# Shaping a nanobody for the BAZ1A bromodomain

An asparagine sits in the pocket of a typical bromodomain, where it recognizes acetylated lysine. The target here was the bromodomain of human bromodomain adjacent to zinc finger domain protein 1A (BAZ1A), and the binder was a nanobody. All structures and binding outcomes below were computed from a model of the interface, not measured.

Target: GGVHELSAFEQLVVELVRHDDSWPFLKLVSKIQVPDYYDIIKKPIALNIIREKVNKCEYKLASEFIDDIELMFSNCFEYNPRNTSEAKAGTRLQAFFHIQAQKL

Starting nanobody: QVQLVESGGGLVQAGGSLRLSCAASGSISSIISRGWYRQAPGKQRELVAAIRFNGRTKYADSVKGRFTISRGNAKNTVYLQMNSLSVEDTAVYYCAAKEKLPGRGGGFGDYKTYWGQGTQVTVSS

Modelled complex:
């Protein structure tokens, strides 16, 4: 807990957002553009929502923060075949996240 | 880019069974779902069953428990096993495939739907 842990979560989210492979994860998937997404993905989440939760101090444990990030990737791999651009981006961003998460 | 060819339709008596096949050719690596739709004369085309790349299935309420969608071992062919057929199942059945298009900066990519030419299923009472 505390201010230093929240600052670490914020710094990690900023690094994810700045990464070239963040584009599938910046905002929730548009239901208009992808009508069946929310029939398949029951716990939608995106980087902007995770950043909001950090700003509102909604994460009490680092594990809760990590779980939301991993859910974001799990949703991507559940919706998209591995050879699609979104899944490839997810694979690379997840690998980057695992490196950055060692700093928590 | 994806071509779909249906087969297996025909005339069957009520209570009978049919198995439809849909062979896909071309570039299928980005296909996120395969499915069957049907259209009776004067009615709108409706989803019957779909199967996603990861095996998850969806069925119209009117066919649950009677129809089963599946994929062949090589996964280029999708099947619809239709049991306990009734006259209300009479329609042209269309195979469909949804190809995931590449994403562009700032959002998920769209998808494109490919359709087969259709196969007639007629259920006589």
């Amino acid at each position: 807990g505390g201010v230093h842990e929240l600052s670490a979560f914020e710094q990690l989210v900023v690094e994810l957002v700045r990464h070239d492979d963040s584009w599938p994860f910046l905002k929730l998937v548009s239901k208009i553009q992808v009508p069946d997404y929310y029939d398949i993905i029951k716990k939608p989440i995106a980087l902007n929502i995770i950043r909001e939760k950090v700003n509102k101090c909604e994460y009490k444990l680092a594990s809760e923060f990590i779980d939301d990030i991993e859910l974001m990737f799990s949703n991507c791999f559940e919706y998209n075949p591995r050879n699609t651009s979104e899944a490839k981006a997810g694979t690379r961003l997840q690998a980057f996240f695992h490196i950055q998460a060692q700093k928590l | 880019q994806v071509q779909l060819v249906e087969s297996g339709g025909g005339l069957v008596q009520a209570g009978g069974s049919l198995r439809l096949s849909c062979a896909a050719s071309g570039s299928i690596s980005s296909i996120i779902s395969r499915g069957w739709y049907r259209q009776a004369p004067g009615k709108q085309r409706e989803l019957v069953a779909a199967i996603r790349f990861n095996g998850r299935t969806k069925y119209a309420d009117s066919v649950k428990g009677r129809f089963t969608i599946s994929r062949g071992n090589a996964k280029n062919t999708v099947y619809l096993q239709m049991n306990s057929l009734s006259v209300e199942d009479t329609a042209v059945y269309y195979c469909a495939a949804k190809e995931k298009l590449p994403g562009r900066g700032g959002g998920f990519g769209d998808y494109k739907t490919y359709w087969g030419q259709g196969t007639q299923v007629t259920v006589s009472s």

Numbering runs sequentially along each chain, without an antibody scheme. Initially, the nanobody's CDR1 and CDR2 loops met the stretch around target Asn80, while CDR3 placed Phe108 among target Pro24, Val29, Val34, Tyr37 and Tyr79. Each round made replacements in the baseline, the best nanobody so far.

## 1. S30Q and F108A

S30Q in CDR1 and F108A in CDR3 gave a poorer predicted binder. Ser30 had only grazed target Asn83, whereas Phe108 had occupied a largely hydrophobic pocket. The variant could not be placed reliably, so an underfilled pocket is only a plausible explanation.

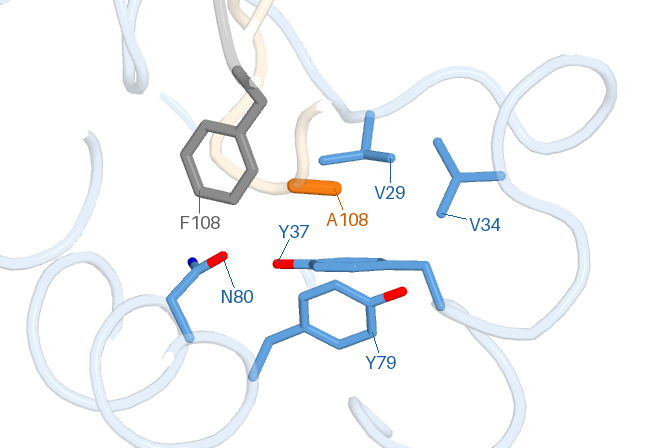
F108A near target Val29, Tyr37 and Tyr79, with the old binder overlaid on the new pose, the old side chain gray, the new orange and target residues blue. In every panel, a dashed line is a polar contact in that particular model; the text goes by what most predictions agree on, which may be fewer bonds.

## 2. S30D, R56F and F108R

With S30D, R56F in CDR2 and F108R, the nanobody was predicted to bind far worse. Its placement was uncertain. Losing Arg56's salt bridge to target Glu78 and bringing a charge to the pocket could both have contributed, but neither was isolated here.

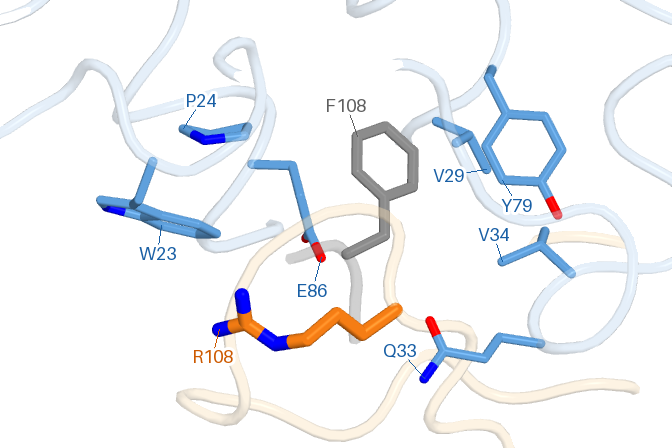
F108R with target Trp23, Val29, Tyr79 and Glu86.

## 3. R56L

R56L alone left predicted binding about the same, and the baseline stayed. Leucine gave up the salt bridge to target Glu78 and found no lasting partner. That bridge appears dispensable, although new hydrogen bonds from binder Lys100 and Tyr111 may have compensated.

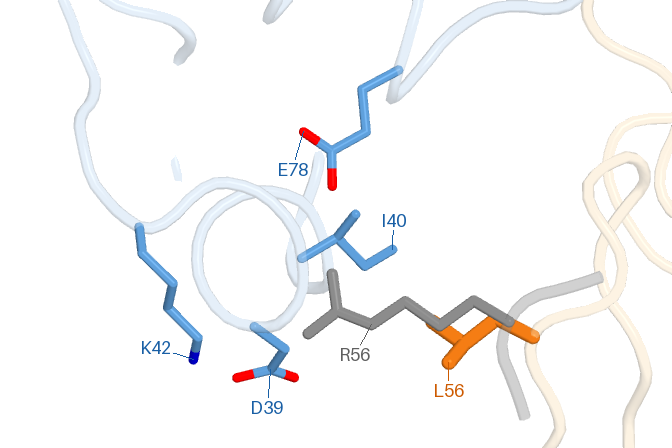
R56L beside target Asp39, Ile40, Lys42 and Glu78.

## 4. D110P

D110P in CDR3 was expected to enhance affinity and entered the baseline. Aspartate had rested against target Gln33; proline only brushed Gln33 and Val34, while binder Tyr111 gained contact with target Asp36. The benefit may have come from shaping the loop or removing a negative charge near an acidic surface.

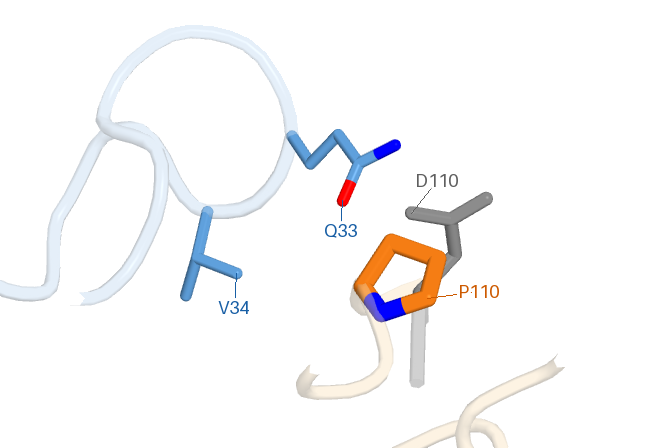
D110P next to target Gln33 and Val34.

## 5. L101N

The CDR3 replacement L101N produced a much poorer predicted binder. Leucine had made only glancing contact with target Glu86, and no dependable pose emerged for the variant. The contacts do not explain so large a loss; perhaps leucine supported the loop's fold.

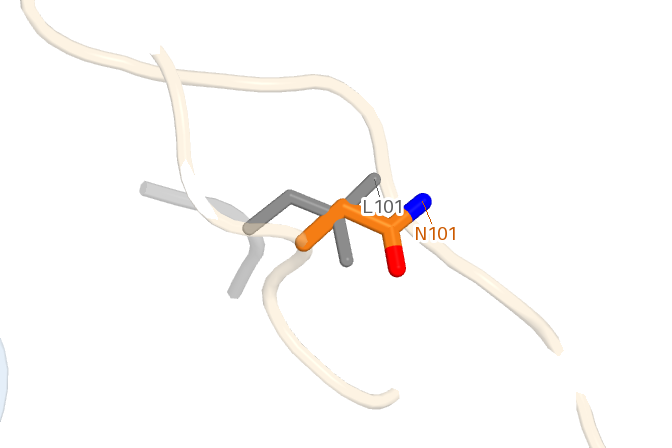
L101N, with no target residue close enough to draw.

## 6. G103P and F108P

Together, G103P and F108P in CDR3 were expected to reduce affinity. Position 103 traded a backbone hydrogen bond to target Glu86 for packing against Trp23 and Ser85. Of Phe108's many target partners, Pro108 kept only Val29, suggesting that the emptied pocket outweighed any gain nearby.

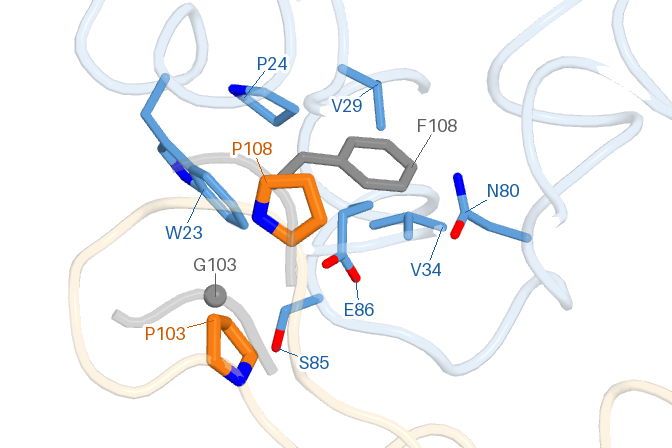
G103P and F108P among target Trp23, Val29, Ser85 and Glu86.

## 7. G109H and P110R

Predicted affinity hardly moved with G109H and P110R in CDR3, and neither was kept. His109 lay against target Val29, Val34 and Tyr79, replacing glycine's backbone hydrogen bond to Glu86, while Arg110 made no persistent contact. Binder Phe108 lost target Pro24 and Val29, so packing may simply have been redistributed.

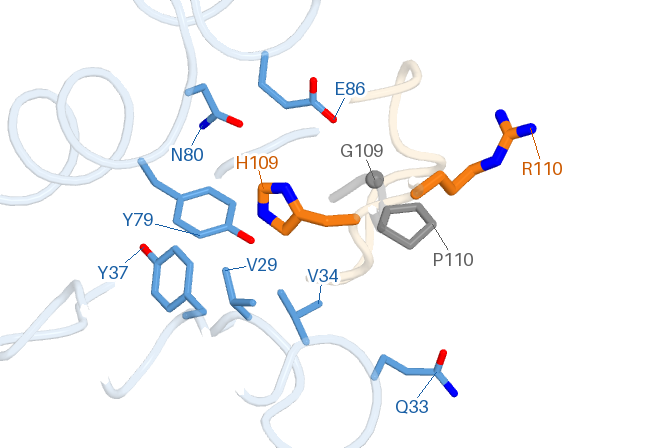
G109H and P110R with target Val29, Gln33, Val34 and Tyr79.

## 8. F53N, K100Y and F108P

Combining F53N in CDR2 with K100Y and F108P in CDR3 was expected to reduce affinity sharply. The replacements removed Phe53's ring from target Glu78 through Pro81, Lys100's charge from target Glu86, and Phe108's ring from the pocket. The resulting pose was unreliable, and the loss cannot be assigned to any one of them.

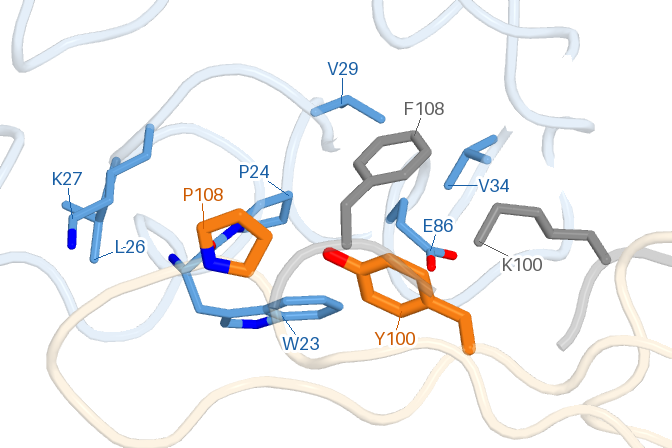
F108P and K100Y near target Trp23, Pro24, Val29 and Glu86.

## 9. P102Y

P102Y in CDR3 yielded a comparable predicted binder and was not carried forward. Proline had skimmed target Ser85 and Glu86, and tyrosine settled more fully against Ser85. Possibly offsetting this, binder Gly103 lost its hydrogen bond to target Glu86, and Phe108 lost contact with target Pro24.

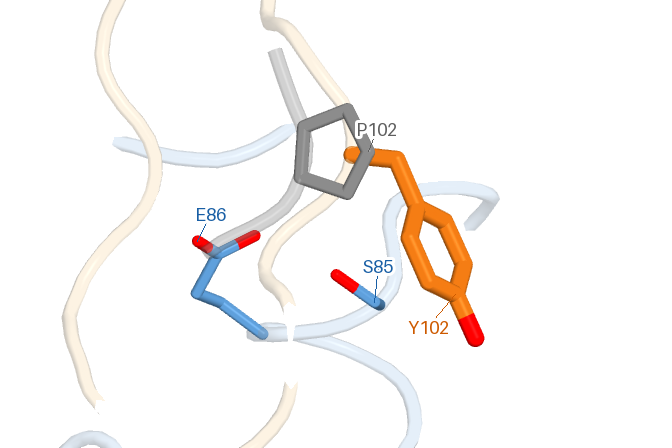
P102Y beside target Ser85 and Glu86.

## 10. K100L

The nanobody carrying K100L was predicted to bind much worse. Lysine had lain against target Tyr79 and Thr84 and formed a salt bridge with Glu86. Leucine can pack but cannot pair with an acid, so the charged tip probably mattered, though there was no trustworthy pose to confirm it.

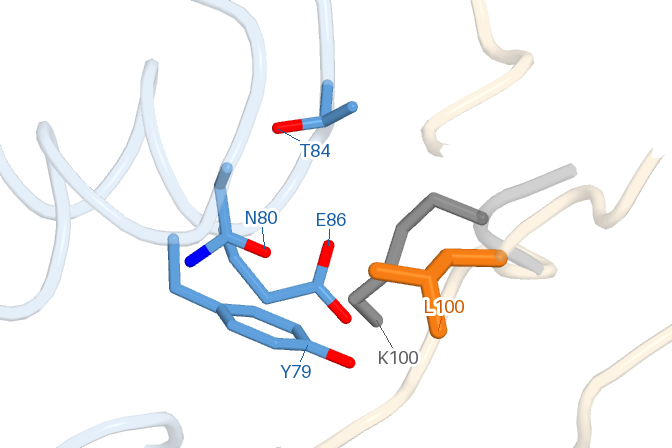
K100L with target Tyr79, Asn80, Thr84 and Glu86.

## 11. F53Y, F108Y and Y111S

F53Y, F108Y and the CDR3 replacement Y111S left expected affinity essentially level, so the baseline held. Both new tyrosines added hydrogen bonds: Tyr53 to the backbone of target Phe77, Glu78 and Asn80, and Tyr108 to Asn80. Ser111 made a backbone hydrogen bond with target Gln33 but surrendered packing against Val34, Pro35 and Asp36, which may have cancelled those gains.

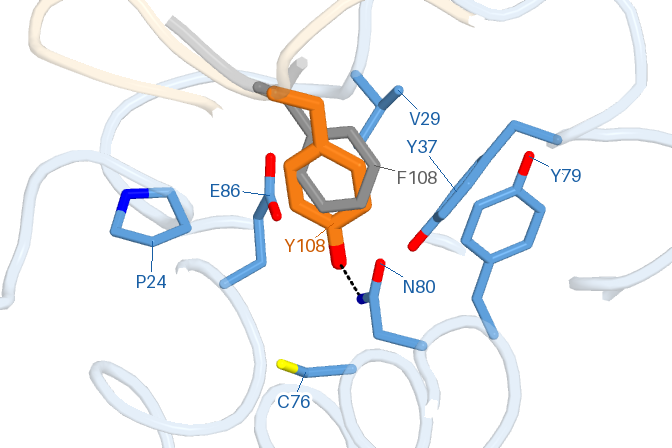
F108Y among target Pro24, Val29, Tyr37 and Asn80.

## 12. F53H, F108P and Y111V

A far poorer predicted binder resulted from F53H, F108P and Y111V. No convincing complex was modelled. Stripping aromatic rings from both the pocket and the target's Val34 to Asp36 stretch is a likely cause, while histidine's effect could not be separated.

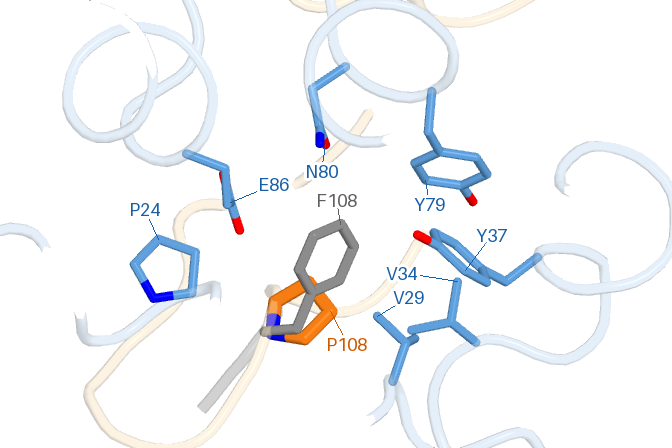
F108P with target Pro24, Val29, Tyr37 and Tyr79.

## 13. F53H and F108Y

The design with F53H and F108Y was predicted to bind better and became the baseline. His53 stayed against target Asn80 and Pro81 and added hydrogen bonds to the backbone of Glu78 and Tyr79. Tyr108 kept most of phenylalanine's packing and hydrogen-bonded to target Asn80. Rings bearing polar groups seem to suit these sites, although either replacement could have driven the gain.

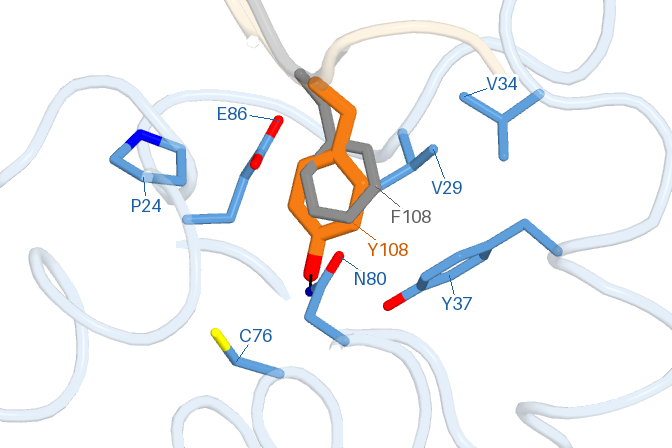
F108Y near target Val29, Tyr37, Cys76 and Asn80.

## 14. E99V, G103P and G107V

E99V, G103P and G107V, all in CDR3, were expected to enhance affinity and joined the baseline. Pro103 turned glycine's light contact with target Trp23 and Ser85 into firmer packing. Position 99 still lacked a regular target partner, and Val107 remained peripheral. Binder Lys100 gained a hydrogen bond to target Asn80. Replacing two glycines may have stiffened the loop, but no single replacement can take the credit.

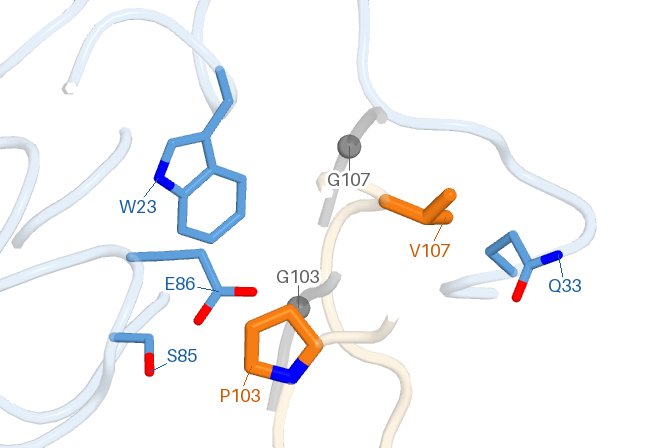
G103P and G107V beside target Trp23, Gln33, Ser85 and Glu86.

## 15. I32L, R56K and Y111V

I32L in CDR1, with R56K and Y111V, made a poorer predicted binder. Leu32 kept contact with target Tyr79 and added Pro81, and Lys56 preserved the salt bridge to target Glu78. Val111, however, lost tyrosine's close packing along target Val34 to Asp36 and its hydrogen bond to the Asp36 backbone, the likeliest source of the decline.

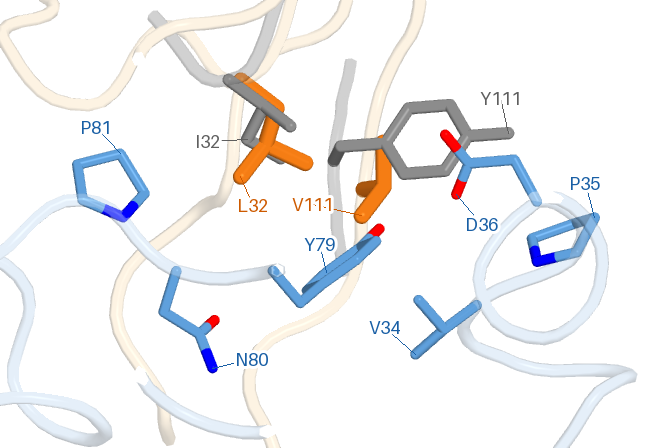
Y111V and I32L with target Val34, Pro35, Asp36, Tyr79 and Pro81.

## What this target wants from a binder

The best design came from round 14. It carried F53H, E99V, G103P, G107V, F108Y and D110P, and was predicted to bind far better than the start, with a confidently modelled interface.

Final nanobody: QVQLVESGGGLVQAGGSLRLSCAASGSISSIISRGWYRQAPGKQRELVAAIRHNGRTKYADSVKGRFTISRGNAKNTVYLQMNSLSVEDTAVYYCAAKVKLPPRGGVYGPYKTYWGQGTQVTVSS

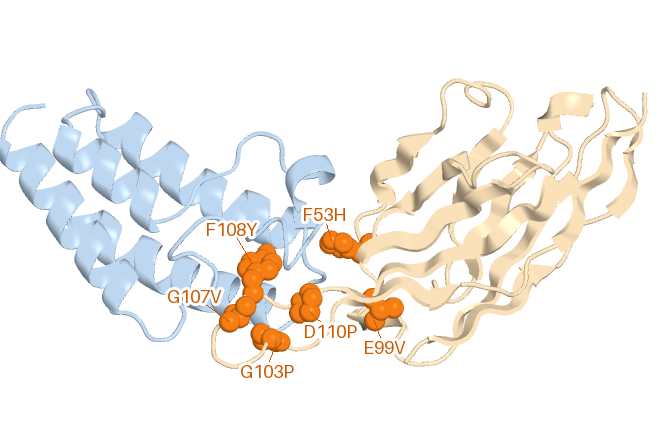
The final complex, with the target pale blue, the binder pale orange and side chains that differ from the start as orange spheres.

The predictions favor an aromatic ring at binder position 108, with tyrosine able to occupy the pocket and hydrogen-bond to target Asn80. They also favor Lys100 paired with target Glu86, a polar ring at 53 against the backbone of target Glu78 and Tyr79, and Tyr111 along target Val34 to Asp36. Around these anchors, Leu101 is worth keeping, proline suits 110, and proline at 103 fits against target Trp23 as part of a favorable combination. Positions 56 and 102 appear more forgiving.

The predictions argue against leucine at 100 and asparagine at 101. They also disfavor alanine, proline or arginine at 108 and valine at 111, although these were tested only alongside other replacements.